# Side-chain swaps in a minibinder against a Tir chaperone family protein

The target was a Tir chaperone family protein from Oxalobacteraceae. Every complex described here was modelled, and every binding outcome is a prediction drawn from those models, not a measurement.

Target sequence: MATNFGELIDGFCRLKHLENGDELAAGAPLNVNGACCSLIYNKALDAEVVFLYVEYAYAPLDRLAATYKTLLRQNHLDFDGHGPGYCISPTTGKIVELTRLALPDLTPDRLAGTLVKHAARWQRWCDKNLPAT

Starting binder, 90 residues: GTFRELERELARIKRGFRRALRAQGIPMTPEVSRLLREMAEALSIIRGLAGIVDANPELARTREMRAIFRRHDRRTPPLYLRAVAILARA

Backbone model:
Amino acid sequence: MATNFGELIDGFCRLKHLENGDELAAGAPLNVNGACCSLIYNKALDAEVVFLYVEYAYAPLDRLAATYKTLLRQNHLDFDGHGPGYCISPTTGKIVELTRLALPDLTPDRLAGTLVKHAARWQRWCDKNLPAT
Amino acid sequence: GTFRELERELARIKRGFRRALRAQGIPMTPEVSRLLREMAEALSIIRGLAGIVDANPELARTREMRAIFRRHDRRTPPLYLRAVAILARA
């Protein structure tokens, strides 16, 4: 069973019937139940780590400080090595979720399940924090 | 994403900005007025594009419409970041 990133992506694309494996492996976003997800891998930095990057949303401008404070508190509560980290994109200003995944623990099935789990977390956050139009 | 999603997003940003301006007592300076106008103009264009796609759903899959979507999606970050900067200086 291969454990390198390229083989993981190839297997995942076969499982999900995706044709853009090269783009996905290069960090291109994938839509998972509405969530914009990216897989970030740099072998030179750490051959055994894949980062799952989930683009959340722009924090509401009329609740900016309160929104960020809640996320900072969540970062502290989740600081046990298993939870995601919340950040602000320097490029867009959007809130993003960054999760460290151990490549040796991943299979195409486990990656698919992880993506669905994080997309559900993104959806719950949006439902709670973004006002209906 | 879709033009309707982009519309909802920018509409939330504009409304949130107006509310924050009121809550912080920030006056309608030329800078604030320009930004609100730019948001309104961007929103008007996106609403028009959303209407076209609603009436012609097959267009959403064309290369041309996908390129148009990406162009308008890229307009939102600068508008948001300018709003943040105005609110931070208050």

## Helices 1 and 4 facing the target's Y58 and L61

Trial 1 made the swap V84I in helix 4 of the starting binder, which served as the first template, the best design so far against which a trial was judged. V84 had only grazed the target's L61 and L64. The variant came out far behind in the prediction. The model could not place it reliably on the target, and such light contacts did not explain why one added carbon cost so much.

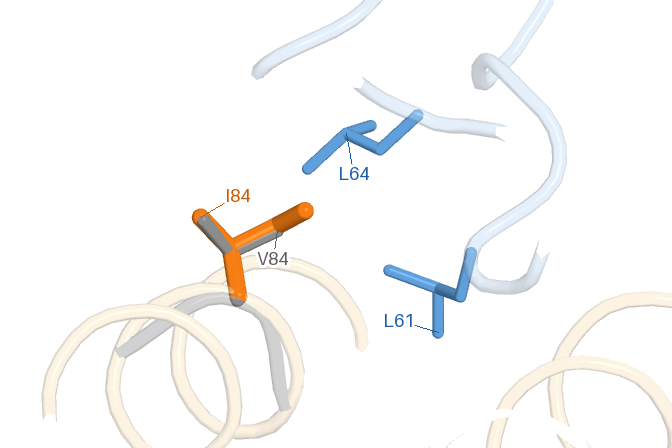
V84I laid onto the template's pose near the target's L61 and L64, with the old side chain gray, the new one orange and target residues blue. The close-ups each come from a single predicted structure, whose polar contacts are dashed; the text follows the consensus of the predictions, so the two can differ.

Trial 2 was Y80W, also in helix 4. The tyrosine had packed against the target's Y58, L61 and G93 and hydrogen-bonded to the backbone of A59. In the prediction the variant finished about level, and the template stayed. Tryptophan kept Y58, L61 and the hydrogen bond, and touched L64 in place of G93. Elsewhere, the binder's A83 met L61 while its L81 left T92. Both rings offer a flat face and a hydrogen-bond donor, which probably let one stand in for the other.

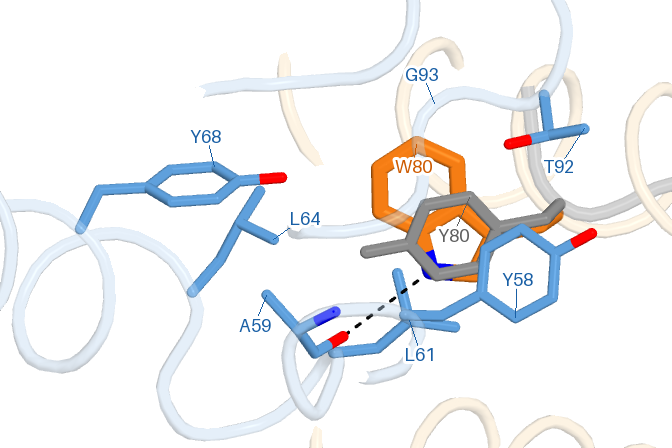
Y80W among the target's Y58, A59, L61, L64, Y68, T92 and G93.

Trial 3 moved to helix 1 with E9Y. The glutamate had rested against the target's Y58 and formed a salt bridge with its K94. The prediction put this variant far behind, with no dependable binding pose. Losing the negative charge may have contributed, as may the difficulty of fitting a rigid ring beside Y58, but the trial could not separate the two.

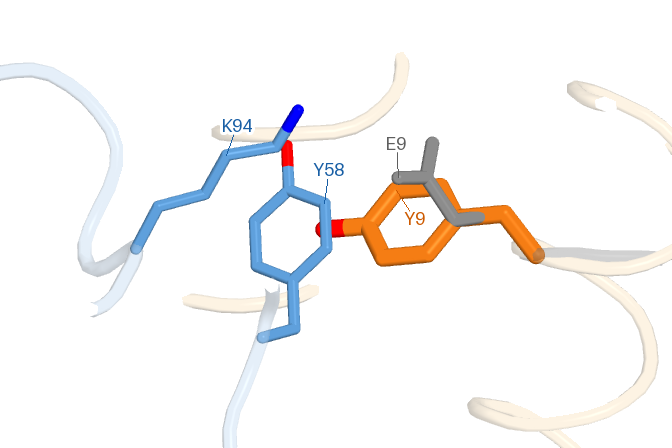
E9Y superimposed on the template's pose, with the target's Y58 and K94.

In trial 4, F17W replaced a helix 1 phenylalanine that had packed against the target's L61. It came out far behind in the prediction. No trustworthy complex emerged, so the new contacts were unknown. The larger double ring may have been a poor match for the space that phenylalanine filled beside the leucine.

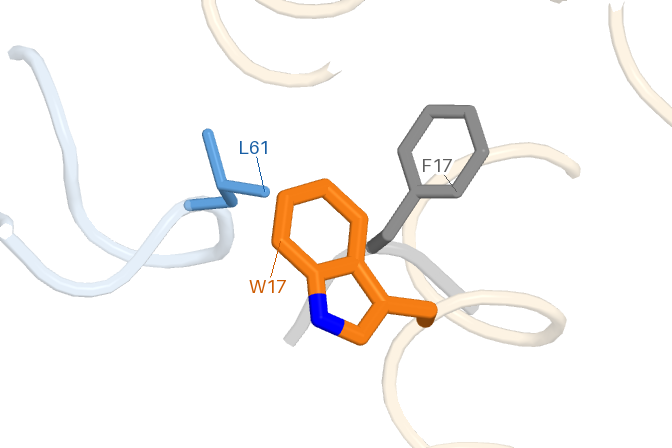
F17W placed on the template's pose beside the target's L61.

L87K, in trial 5, changed a helix 4 leucine that also lay against the target's L61. Predicted binding fell far behind the template's, and the binder's position on the target became uncertain. A lysine there would bring a charge up to a hydrophobic side chain, and the cost of shielding that charge from water was a plausible cause.

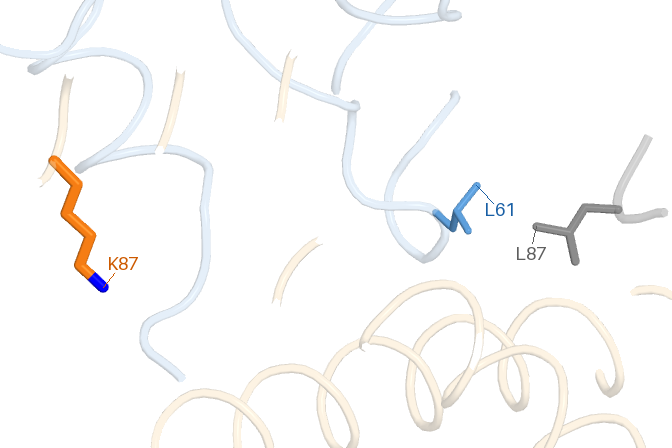
L87K overlaid on the template's pose next to the target's L61.

## Helix 4 between the target's Y58 and T92

Trial 6 was P77S, at a proline within helix 4 that had packed against the target's T92. The variant came out far ahead in the prediction and became the template. Serine kept the T92 contact and hydrogen-bonded to the target's Y58 through both its backbone and its side chain. The binder's R15 also reached T133, and its A83 reached L61. Proline has neither a backbone NH nor a hydroxyl, so the gain likely came from giving Y58 polar partners, perhaps helped by a less strained helix.

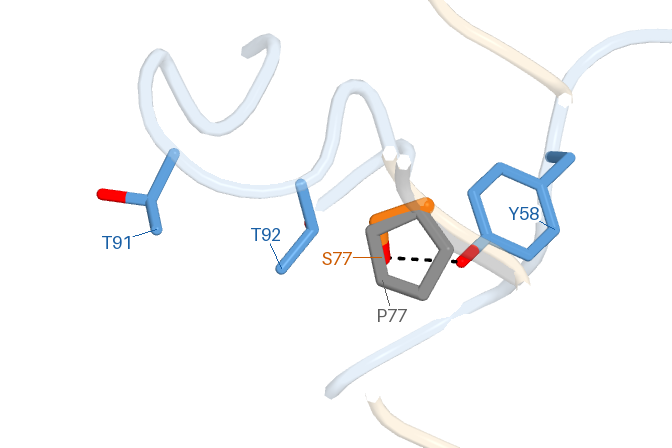
P77S with the target's Y58, T91 and T92.

Trial 7 applied Y80W to the template that now carried S77. Here Y80 had packed against the target's Y58 and L61 and hydrogen-bonded to the A59 backbone. The swap came out neither ahead nor behind in the prediction and was not kept. Tryptophan preserved those contacts and added L64 and G93, while the binder's V84 settled against L64. S77 came to pack on Y58, but traded its side-chain hydrogen bond there for one to the T92 backbone, and the binder's L81 lost T92. Gains and losses apparently cancelled.

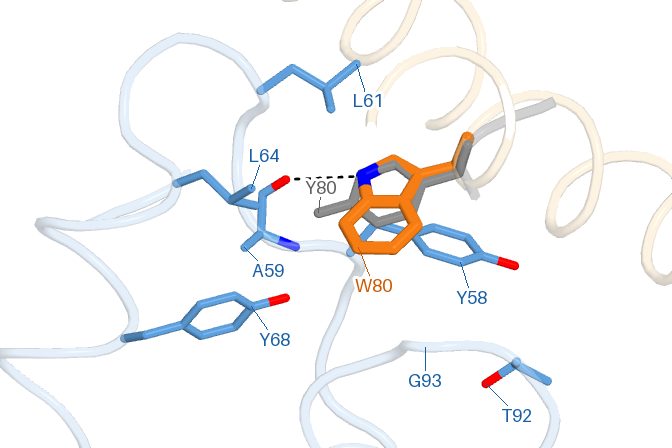
Y80W in the S77 binder, surrounded by the target's Y58, A59, L61, L64, Y68, T92 and G93.

## The N-terminus and the margins of the interface

Trial 8 made the swap G1M at the binder's N-terminus, where glycine had no lasting contact with the target. The prediction placed it clearly ahead, and M1 joined S77 in the template. The methionine only brushed the target's N31, too faint a contact to account for the gain. An effect on the start of helix 1 was possible, but the contacts gave no evidence for it.

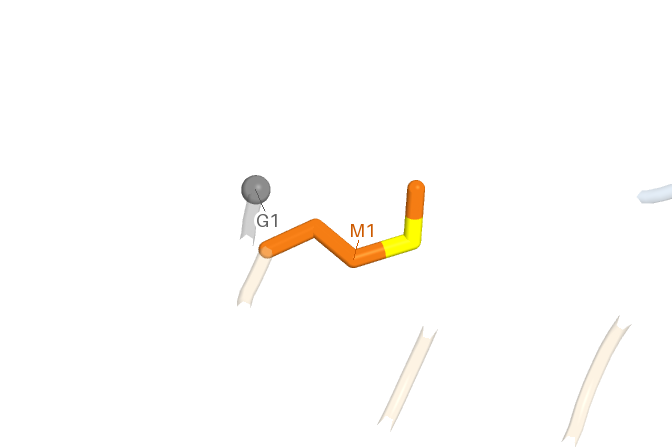
G1M, with no target residue close enough to be drawn.

In trial 9, H72Q altered a helix 4 residue that had not engaged the target in any steady way. The variant came out about even in the prediction, and H72 was retained. Glutamine stayed off the target too, so exchanging one polar side chain for another probably changed little that the interface depended on.

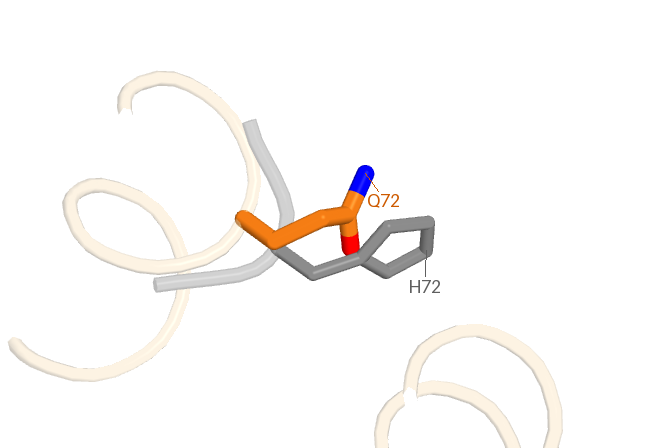
H72Q, without any target residue near enough to show.

Trial 10, L10A, shortened a helix 1 side chain that likewise had no consistent target contact. It came out far behind in the prediction. Alanine did not touch the target either, yet the binder shifted its pose. The leucine may have supported the binder's own helix packing, holding neighbours such as E9 and I13 in position against the target's Y58.

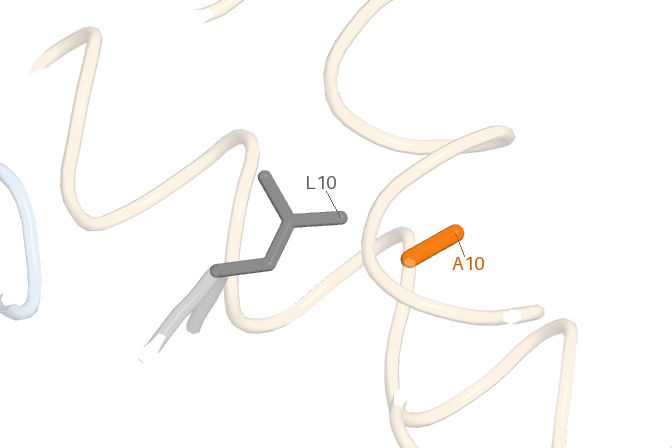
L10A with the earlier binder laid onto the new pose and no target residue within drawing range.

Trial 11 tested V84W in helix 4, where valine still made only glancing contact with the target's L61 and L64. The prediction left it level with the template, which kept V84. Tryptophan reached different target residues, Y68 and I88, while the binder's A83 lost L61, so the new packing may simply have offset the old. Since this large ring was tolerated, bulk alone could not explain the result for isoleucine in trial 1, although that swap had been made on an earlier template.

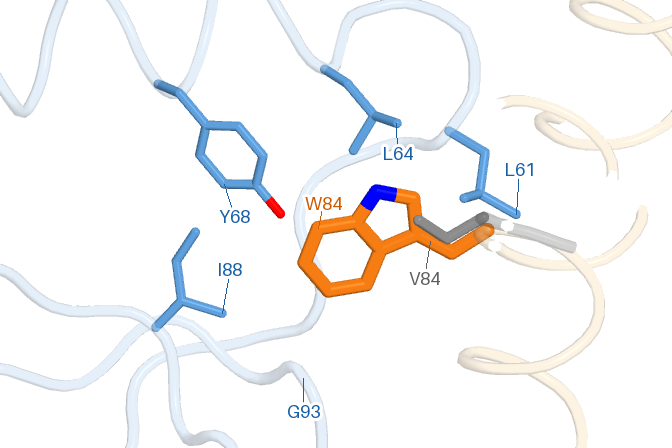
V84W near the target's L61, L64, Y68, I88 and G93.

Trial 12 was A88E, late in the binder's helix 4, at an alanine with no regular partner on the target. Predicted binding moved neither ahead nor behind, and the swap was dropped. The glutamate found no partner either. Its charge presumably stayed in solvent, whereas the lysine tried at neighbouring position 87 had replaced a hydrophobic contact.

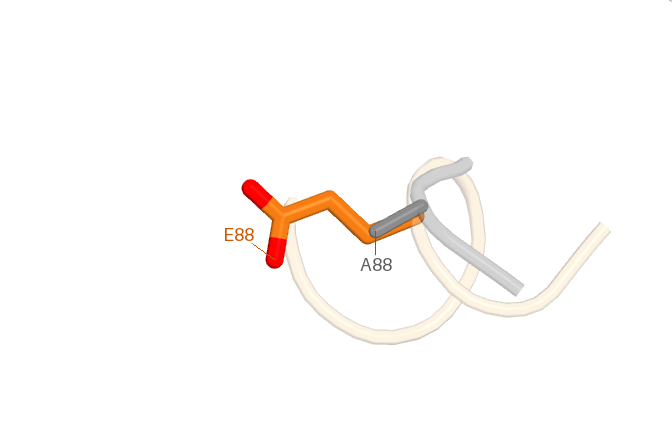
A88E, with no target residue lying close enough to appear.

## Helix 4 along the target's Y58 loop

In trial 13, Y80M replaced the tyrosine that packed against the target's Y58 and L61 and hydrogen-bonded to the A59 backbone. This variant came out far behind in the prediction, and the model found no reliable way to dock it. Methionine is hydrophobic but flexible, with neither a ring nor a good side-chain donor. Together with the tolerance for tryptophan, this suggested that position 80 needed an aromatic face, a hydrogen-bond donor or both.

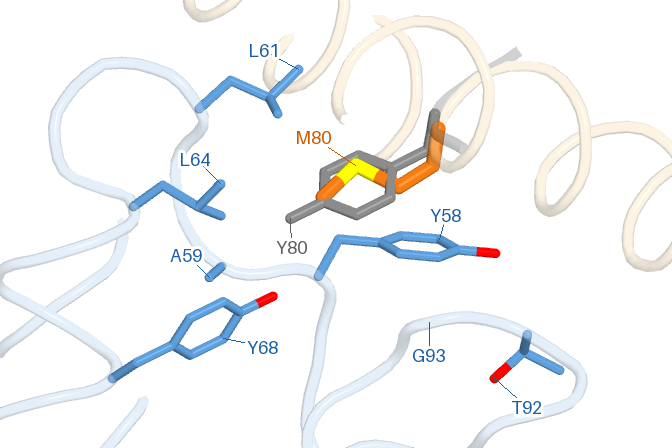
Y80M shown with the target's Y58, A59, L61, L64, Y68, T92 and G93.

Trial 14, S77P, put proline back in place of the serine that hydrogen-bonded to the target's Y58 and packed against T92. In the prediction it landed far behind, without a credible pose. Proline could not have donated serine's hydrogen bonds, which supported the reading of trial 6. The variant differed from the starting binder only by M1, so methionine evidently could not make up for the loss of serine.

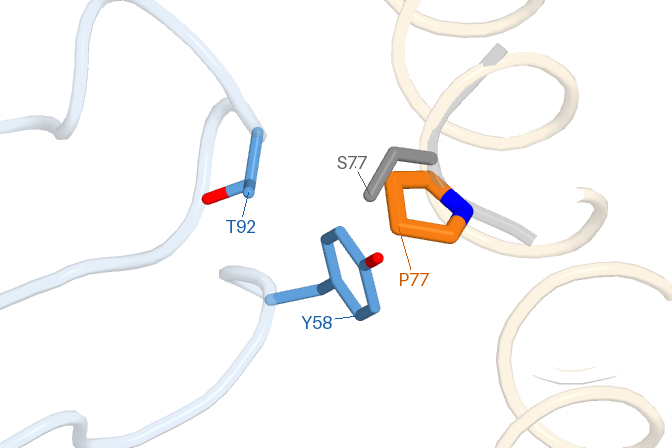
S77P laid onto the template's pose by the target's Y58 and T92.

## Helices 1 and 2

Trial 15 made the swap F17I, at the helix 1 phenylalanine lying against the target's L61. The variant came out clearly behind in the prediction. Isoleucine only skimmed L61. Although it is hydrophobic, its shorter, branched side chain apparently could not cover the leucine as the phenyl ring had.

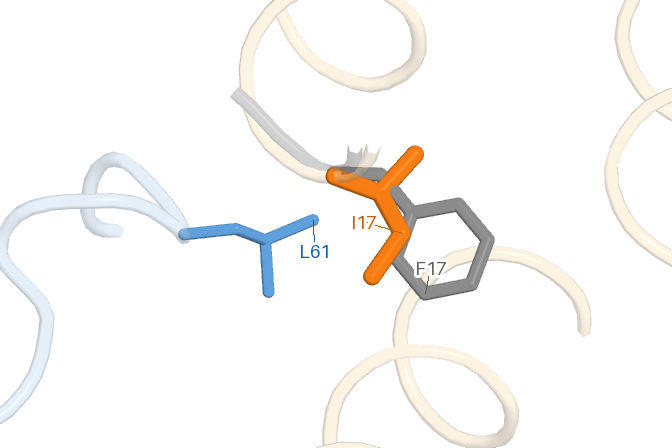
F17I beside the target's L61.

A20P followed in trial 16, at a helix 1 alanine that had packed against the target's D62. The prediction ranked it far behind the template. The pose moved, proline made only slight contact with the target's L61, and the binder's R12 lost L130. Proline cannot donate the backbone hydrogen bond that a helix needs, so it probably distorted helix 1, disturbing contacts as much as two turns away.

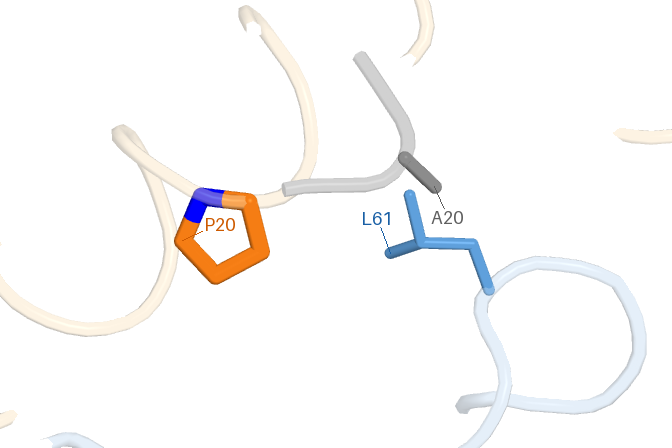
A20P near the target's L61, with the earlier binder superimposed on the new pose.

Trial 17 tried F17W in the template carrying M1 and S77, where phenylalanine still packed against the target's L61. As in trial 4, it came out far behind in the prediction and could not be placed with confidence. With the smaller isoleucine and the larger tryptophan both trailing, the site seemed to select for phenylalanine's size and shape over hydrophobicity alone.

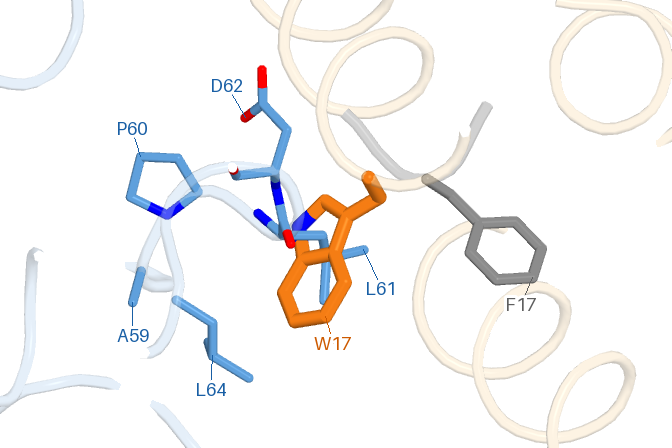
F17W overlaid on the template's pose, with the target's A59, P60, L61, D62 and L64.

In trial 18, I13L exchanged a helix 1 isoleucine, packed against the target's Y58, for its isomer. Predicted binding ended up plainly behind. Leucine still packed against Y58, so the contacts did not explain the drop. Moving the branch one carbon outward may have worsened the fit against that ring or within the binder.

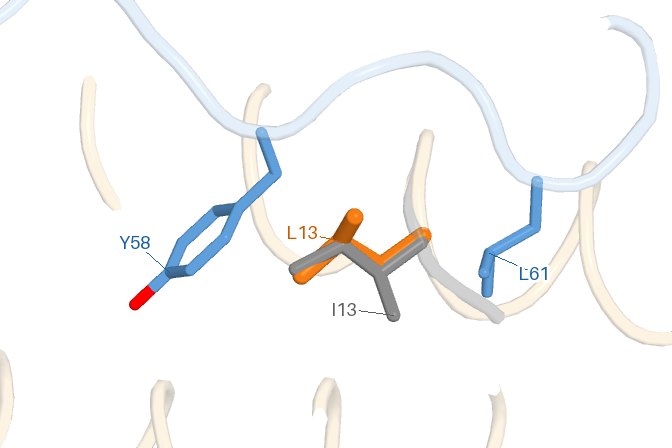
I13L with the target's Y58 and L61.

Trial 19 was D54E in helix 2, where the aspartate had made no sustained contact with the target. The prediction showed essentially a tie, and the template was unchanged. Glutamate kept the same charge and also stayed clear of the target, which likely made its extra length unimportant.

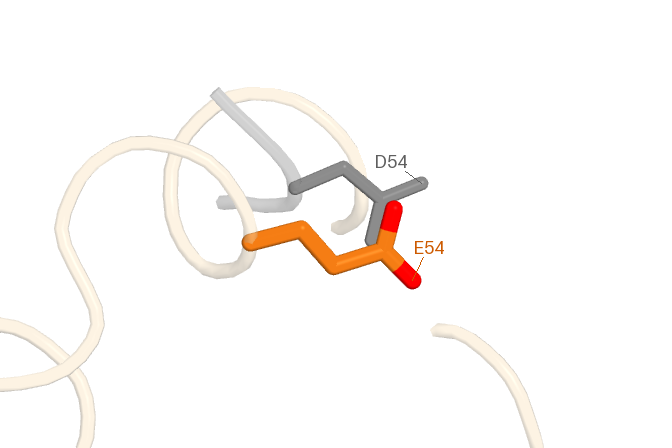
D54E, with no target residue near enough to be included.

## The whole complex

The best design overall was the template from trial 8, carrying P77S and G1M. It came out far ahead of the starting binder in the prediction, and its interface was modelled with confidence.

Final binder: MTFRELERELARIKRGFRRALRAQGIPMTPEVSRLLREMAEALSIIRGLAGIVDANPELARTREMRAIFRRHDRRTSPLYLRAVAILARA

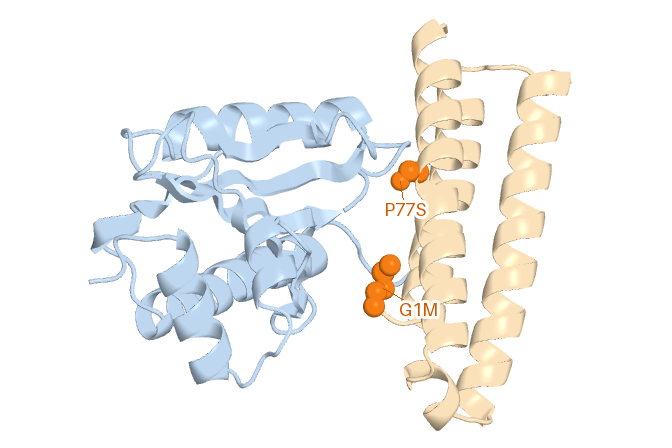
The final complex, with the target pale blue, the binder pale orange and the side chains that differ from the start shown as orange spheres.

## What the target wants from a binder

The predictions favored a binder whose helices 1 and 4 closed around the target loop bearing Y58 and L61. The binder's E9, I13, T76, S77 and Y80 gathered around Y58, and its F17, Y80, A83 and L87 covered L61. At the edges, its R19 formed a salt bridge with D62, A20 packed against that same aspartate, R12 lay against L130, and S77 and L81 met T92.

Position 77 was best served by serine, small and able to hydrogen-bond to Y58. At 80 the predictions favored an aromatic that could also bond to the A59 backbone, with tyrosine and tryptophan about equal. They preferred phenylalanine at 17, isoleucine over leucine at 13, and hydrophobic leucine over lysine at 87. Glutamate beat tyrosine at 9, although its salt bridge to the target's K94 was absent from the final model. Leucine at 10 and methionine at 1 were also favored, despite little or no target contact.

The predictions argued against proline at 20 or 77, methionine at 80, a larger or smaller side chain at 17, and trimming L10 to alanine. Position 84 accepted valine or tryptophan but fared badly with isoleucine, for reasons that remained unclear. The polar swaps at 54, 72 and 88, all off the contact surface, left predicted binding about where it was.